# Side-chain changes in a minibinder against a DksA C4-type domain-containing protein

The target was a bacterial DksA C4-type domain-containing protein, with the sequence: MALTKEKIKYFKEKLEEEKKKLESELGQVGQKNPDVPGDWEVSPAKFDVDTSEEGELSSAFEELENRNAIEDSLEERLLFVNKALEKIKEGKYGICSGDGKDHPIEFKRLEANPAAMECMRHASEKFTL

The starting design was a 63-residue minibinder: SILERIRDRLRRERLNTKVIRRRFQERYGDSLAIRRIFQPILNHYQVLIDVVEILMREEAEAQ

A model of the two together, with the target as the first chain:
Amino acid sequence: MALTKEKIKYFKEKLEEEKKKLESELGQVGQKNPDVPGDWEVSPAKFDVDTSEEGELSSAFEELENRNAIEDSLEERLLFVNKALEKIKEGKYGICSGDGKDHPIEFKRLEANPAAMECMRHASEKFTL
Amino acid sequence: SILERIRDRLRRERLNTKVIRRRFQERYGDSLAIRRIFQPILNHYQVLIDVVEILMREEAEAQ
Repeated sequence: MALTKEKIKYFKEKLEEEKKKLESELGQVGQKNPDVPGDWEVSPAKFDVDTSEEGELSSAFEELENRNAIEDSLEERLLFVNKALEKIKEGKYGICSGDGKDHPIEFKRLEANPAAMECMRHASEKFTL
Repeated sequence: SILERIRDRLRRERLNTKVIRRRFQERYGDSLAIRRIFQPILNHYQVLIDVVEILMREEAEAQ
């Protein structure tokens, strides 16, 4: 039922590896805006949108929208990875409290998503990770 | 594989949902109501992605 120390170490290592990848990907997707400290934004300046054709400008705007959504998704994932690492420090990793009673998160769910905060049932009912 | 294609499609749809949410936020303001409409949809896609990833791991183990 409870995760062993060996399994918790395994998931901690995976979470730390993912954290490094996410931080690297956030740096690649956008530069930090020096006018908005601590904010990762996709910079349109490097897209070179000098084109005069309306179709090319519309495509450039759509690409910017997609890059913003990608950055949002990376930031969201990093938030949950950090929350999971904090739960490891607290000794609460792998525990779902969806009904106010603690119970284990399925091992298969943690293997697929080490940052899962709820079991499959409660995640489906609340539509949460 | 077919599972990879399904997962990639679900990821694309989740990304598109974020694009739509941002368009609503830009037009109508970022409000708690808009977040409450879109967050359950985003969470549902994530649960489906997690299920598909579980199935992919089981398929790989069976081979």

The site was largely helical and had two parts. Binder helix 1 lay along an acidic stretch of the target, from Glu65 to Glu76. Binder helix 2 met a mixed surface that included the target's charged Lys108, Arg109 and Glu111 and its nonpolar Ala123 and Phe127. All structures and outcomes described here were computed, not measured.

## Design 1: N43D

Asn43, in binder helix 2, only grazed target Lys126. N43D was predicted to be strongly unfavorable for binding. The variant could not be placed reliably on the target, and so slight an original contact did not explain the loss.

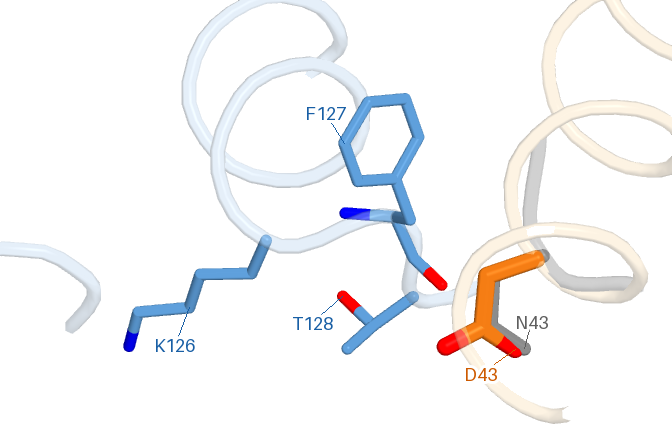
N43D overlaid on the earlier pose, with the old side chain in gray, the new one in orange, and target Lys126, Phe127 and Thr128 in blue. In every panel, a dashed line is a polar contact in that particular model; the description keeps to bonds found in a majority of the models.

## Design 2: R21Y

Arg21, in binder helix 1, formed a salt bridge with target Asp72. According to the model, R21Y likely diminished binding greatly. No dependable binding arrangement emerged. A neutral aromatic ring may have suited this acidic neighborhood less well than a flexible, positive side chain.

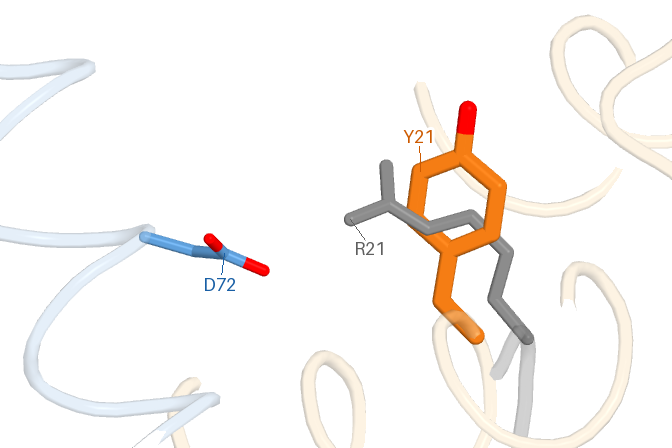
R21Y beside target Asp72.

## Design 3: I54K

Ile54, in binder helix 2, rested against target Lys108. Relative to the starting design, I54K made a far poorer predicted binder. Its position on the target was uncertain, plausibly because a branched hydrocarbon fitted against the lysine's stem had given way to a longer side chain of like charge.

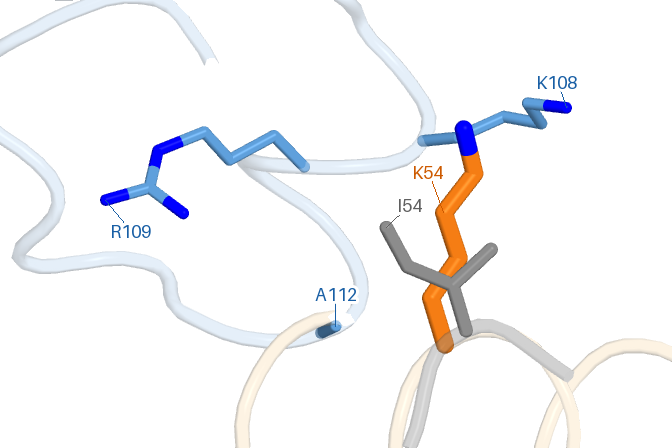
I54K overlaid on the earlier pose, with target Lys108, Arg109 and Ala112.

## Design 4: D50E

Asp50, in binder helix 2, formed a salt bridge with target Arg109 and lay against target Asn113, to which it was hydrogen-bonded. The D50E variant was predicted to bind much less tightly than the starting design. It had no well-defined pose. Since glutamate keeps the charge but adds a methylene group, these interactions probably depended on aspartate's shorter reach.

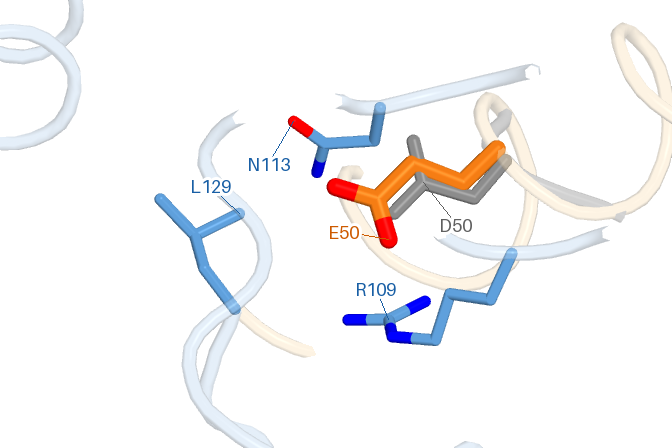
D50E overlaid on the earlier pose, with target Arg109, Asn113 and Leu129.

## Design 5: Q46K

Gln46, in binder helix 2, had no consistent partner on the target. For this binder, Q46K was predicted to hinder binding severely. The complex could not be modelled with confidence. The added positive charge may have been unwelcome, but the contacts supplied no explanation.

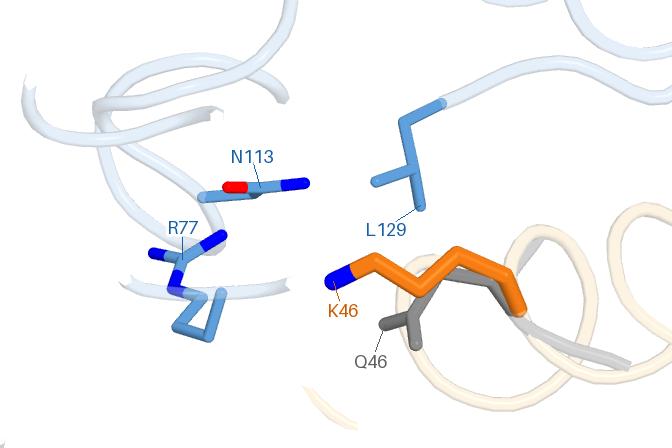
Q46K overlaid on the earlier pose, with target Arg77, Asn113 and Leu129.

## Design 6: R57N

Arg57, in binder helix 2, lay against target Glu111 and Ala112, close to the like charge of target Lys14. The modelled complex with the R57N variant held together more tightly than the starting one. Asn57 only brushed the target's Glu111 and Ala112, which suggested that relief from repulsion outweighed the lost packing. R57N was carried forward as the best design so far.

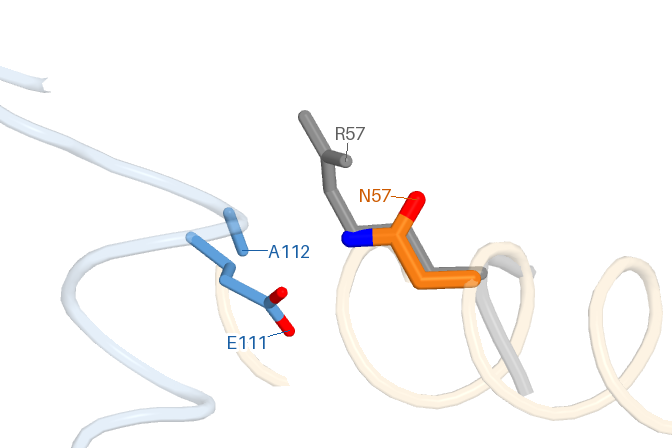
R57N beside target Glu111 and Ala112.

## Design 7: I41E

Ile41, in binder helix 2, made no lasting contact with the target. I41E was computed to be highly unfavorable for binding. Glu41 found no partner either, so direct contacts did not account for the result. A charge in place of a hydrophobic side chain may have disturbed the binder's own packing.

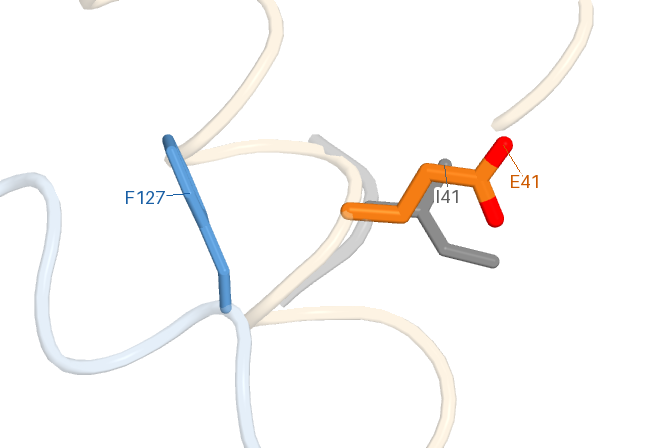
I41E with target Phe127.

## Design 8: E61R

Glu61, near the end of binder helix 2, now formed a salt bridge with target Lys108 while sitting near the like charge of target Glu111. In the model, E61R likely had no effect on binding. Arg61 paired with target Glu111 instead, apparently an even exchange of salt bridges, and the change was not kept.

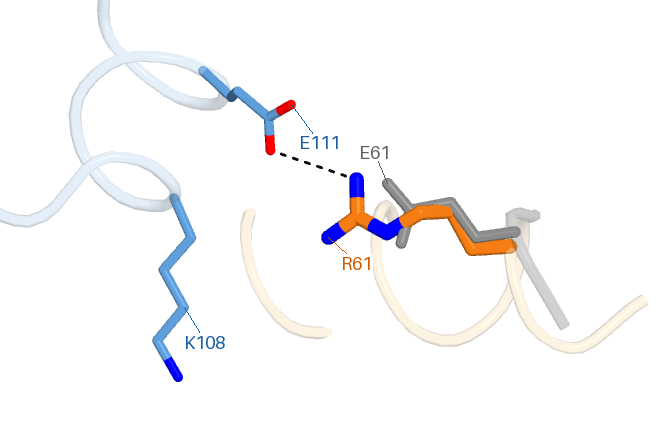
E61R with target Lys108 and Glu111.

## Design 9: R23A

Arg23, in binder helix 1, lay along target Glu65 and formed a salt bridge with it. Relative to the best design so far, R23A made a poorer predicted binder. Ala23 had no persistent contact with the target, and the loss of the charge pair was the likely cost.

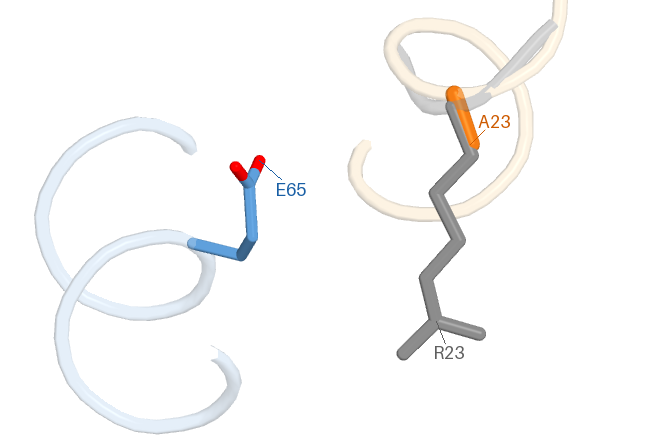
R23A with target Glu65.

## Design 10: R14Y

Arg14, in binder helix 1, formed a salt bridge with target Glu76. The R14Y variant was expected to bind far less tightly than the best design so far. Its placement was unresolved. Tyrosine lacks the positive charge that probably helped anchor this end of the helix to the acidic stretch.

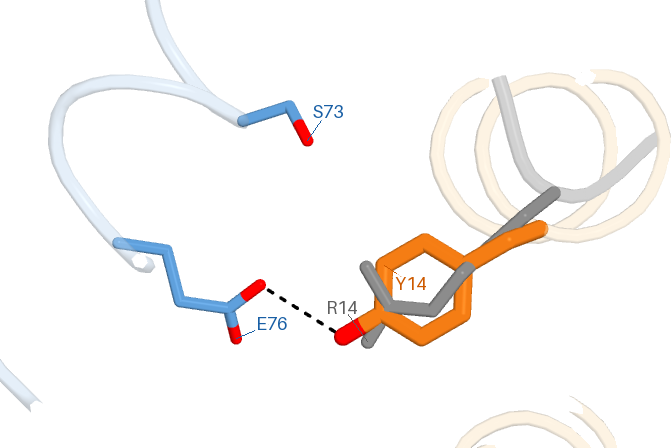
R14Y with target Ser73 and Glu76.

## Design 11: Q39Y

Gln39, in binder helix 2, made marginal contact with target Glu76. Q39Y hindered predicted binding greatly. No trustworthy pose was found. The bulky ring may have been hard to accommodate, although the faint original contact left the cause unclear.

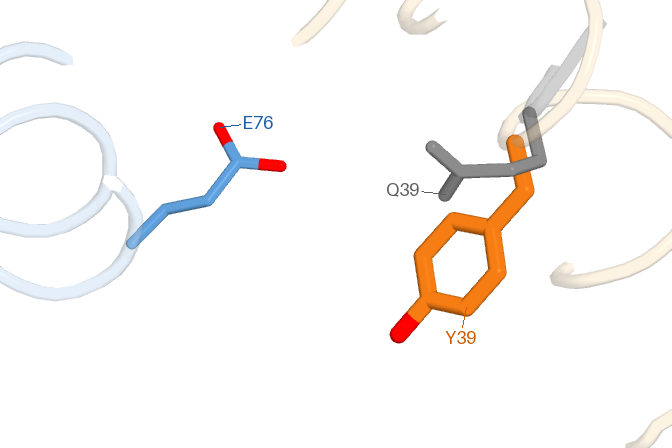
Q39Y with target Glu76.

## Design 12: L15F

Leu15, in binder helix 1, nestled against target Ala69 and Ile70. The complex with the L15F variant was predicted to be much weaker than that of the best design so far. Phe15 kept both contacts and also reached target Asn66, but the neighboring charges were rearranged. Binder Arg14 lost its salt bridge to target Glu76, and binder Lys18 lost its packing and salt bridge with target Asp72. Binder Arg21 and Arg22 took up target Glu76 and Asp72, respectively, which apparently did not compensate.

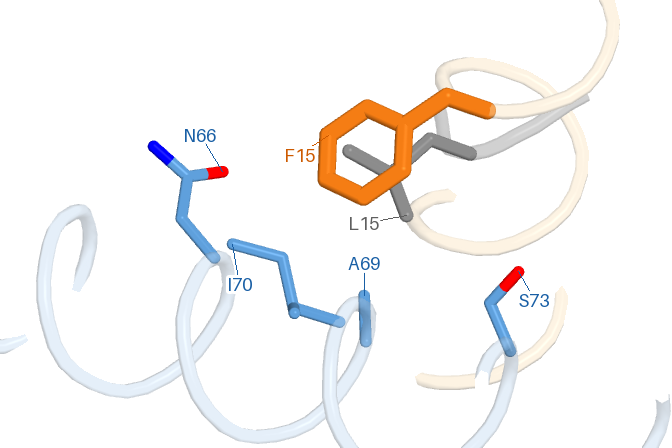
L15F with target Asn66, Ala69, Ile70 and Ser73.

## Design 13: K18F

Lys18, in binder helix 1, lay against target Asp72, formed salt bridges with it and with target Glu76, and hydrogen-bonded to target Ser73. K18F was predicted to be favorable for binding.

Phe18 spread across the target's Ala69, Asp72, Ser73 and Glu76. Binder Arg22 replaced Arg21 as the salt-bridge partner of target Asp72, binder Gln39 gained a hydrogen bond to target Glu76, and binder Ile41 met target Phe127. Even an acidic helix exposes nonpolar carbon atoms, and the ring probably covered these while its neighbors satisfied the charges. R57N+K18F became the best design so far.

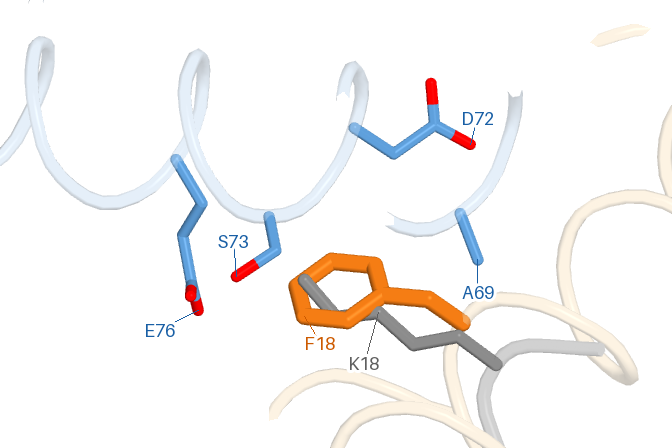
K18F with target Ala69, Asp72, Ser73 and Glu76.

## Design 14: I54Q

Binder Ile54 now contacted target Lys108, Arg109 and Met120. The model indicated that I54Q likely diminished binding sharply. As with lysine at this position, no reliable pose emerged. An unbranched polar side chain presumably could not reproduce isoleucine's fit against the methionine and the two basic residues' stems.

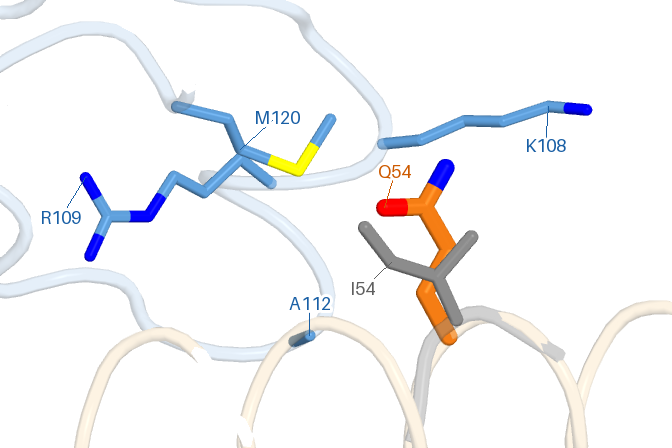
I54Q overlaid on the earlier pose, with target Lys108, Arg109, Ala112 and Met120.

## Design 15: V47S

Val47, in binder helix 2, sat against target Ala123. Compared with the best design so far, V47S made a much poorer binder in the prediction. The variant could not be positioned with confidence, probably because the small, polar serine gave up a hydrophobic contact.

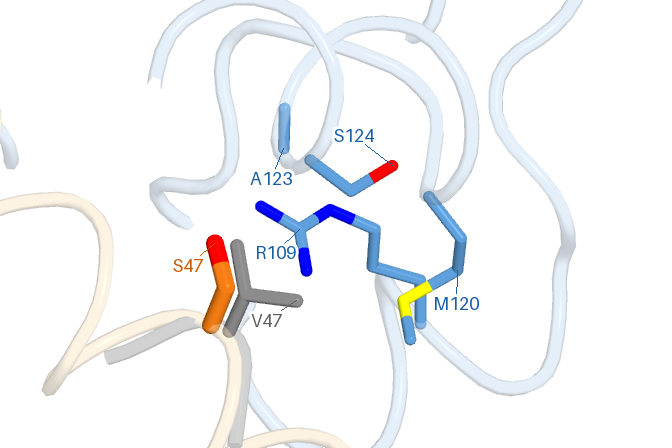
V47S with target Arg109, Met120, Ala123 and Ser124.

## Design 16: L15F

Binder Leu15, now next to Phe18, still touched target Ala69 and Ile70. This L15F variant was predicted to bind about as tightly as the best design so far and was not kept. Phe15 again added target Asn66, while binder Ile41 lost target Phe127. No salt bridges were lost this time, suggesting that the earlier penalty arose from the ring's effect on its neighbors when position 18 was lysine.

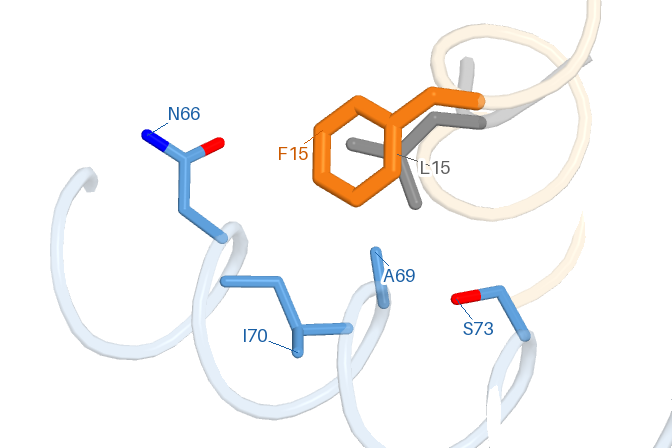
L15F with target Asn66, Ala69, Ile70 and Ser73.

## Design 17: R21Y

With Phe18 present, binder Arg21 only skimmed target Asp72. In this setting, R21Y was computed to hinder binding severely. Tyr21 had no stable partner, and the binder lost its Phe18 contact with target Ala69, its Arg22 contact with target Asn68, and its Gln39 hydrogen bond to target Glu76. Binder Arg22 gained packing against target Asp72, and binder Asn43 a hydrogen bond to the backbone of target Ala123. Tyrosine was costly in both backgrounds, so it likely unsettled the interface beyond the loss of any one salt bridge.

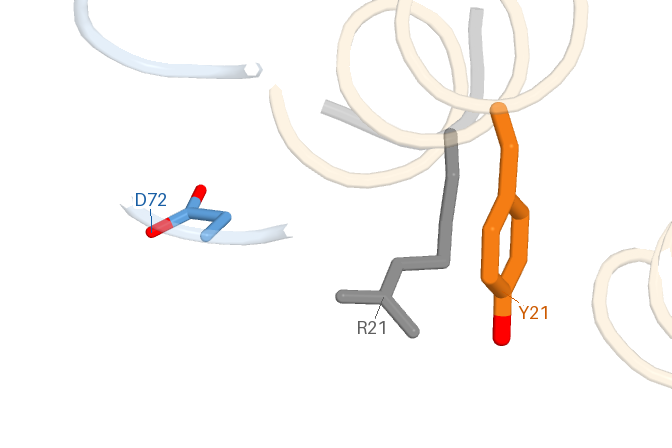
R21Y with target Asp72.

## Design 18: I54L

I54L replaced binder Ile54, which lay against target Lys108, Arg109 and Met120, with its isomer. The modelled complex was far weaker than that of the best design so far. The binder shifted, leaving Leu54 without a steady contact. Its Gln39, Ile41 and Glu58 also lost their interactions with target Glu76, Phe127 and Lys108, respectively. Together with the lysine and glutamine variants, this suggested that the position needed isoleucine's β-branched shape as well as its hydrophobicity.

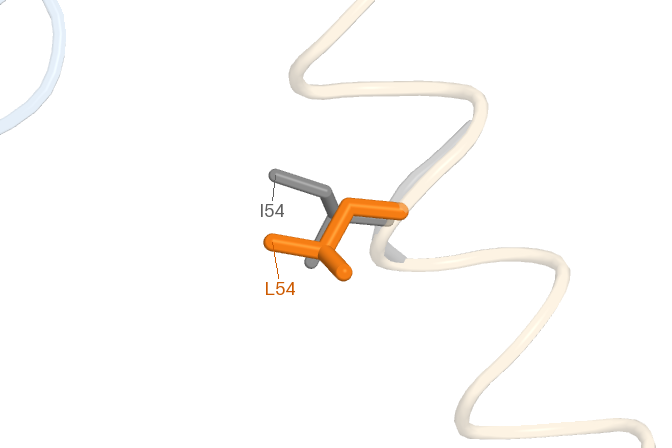
I54L, with the earlier binder overlaid on the new pose.

## Design 19: P40E

Pro40, in binder helix 2, leaned on target Phe127. P40E was predicted to be favorable for binding and was kept. Glu40 made only glancing contact with target Lys126, binder Arg21 regained its salt bridge with target Asp72, and binder Ile41 lost target Phe127. These contacts did not clearly explain the gain. Removing a proline may have steadied the helix, and the nearby lysine may have offered a weak attraction.

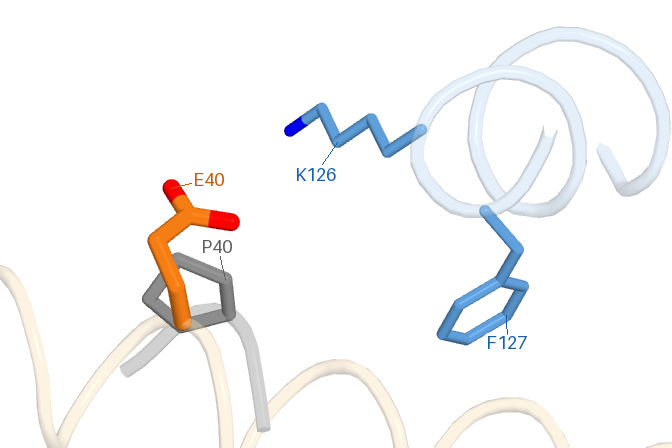
P40E with target Lys126 and Phe127.

## The resulting design and the target's preferences

The best design overall was R57N+K18F+P40E. Its interface was modelled with confidence, and it was predicted to bind far better than the starting design.

Its sequence was: SILERIRDRLRRERLNTFVIRRRFQERYGDSLAIRRIFQEILNHYQVLIDVVEILMNEEAEAQ

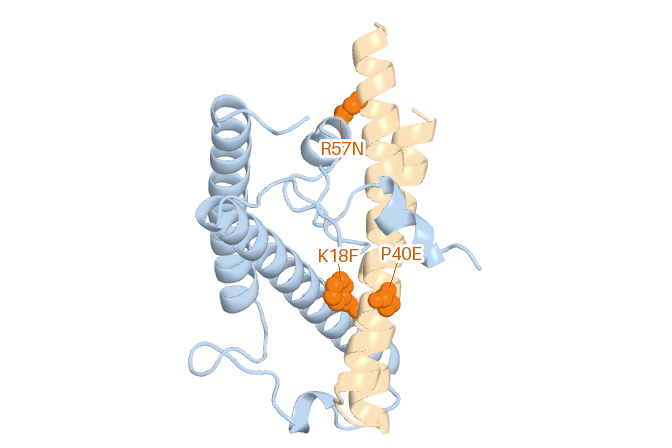
The whole final complex, with the target in pale blue, the binder in pale orange, and the side chains changed by R57N+K18F+P40E as orange spheres.

Along the target's acidic helix, the predictions favored a nonpolar center bordered by arginines. Binder Leu15 covered target Ala69 and Ile70, binder Val19 met target Glu65, and an aromatic ring served better than lysine at position 18. Around them, binder Arg14 paired with target Glu76, Arg21 and Arg22 with target Asp72, and Arg23 with target Glu65.

On binder helix 2, the predictions favored a close fit of size and shape: valine at 47 against target Ala123 and Phe127, the short aspartate at 50 for target Arg109 and Asn113, and isoleucine at 54 against target Lys108 and Arg109. They also preferred glutamine at 39, which hydrogen-bonded to target Glu76, glutamate over proline at 40, and neutral asparagine over arginine at 57. Binder His44, Val51 and Glu58 contacted target Phe127, Met120 and Lys108, respectively, but were never varied.

The changes to avoid, on these predictions, were removing the arginines at binder positions 14, 21 and 23, lengthening Asp50, reshaping Ile54, and placing serine at 47 or tyrosine at 39. Phenylalanine at 15 was neutral at best. The charges introduced at 41, 43 and 46 were all strongly disfavored, so a position with little target contact was not necessarily free to change.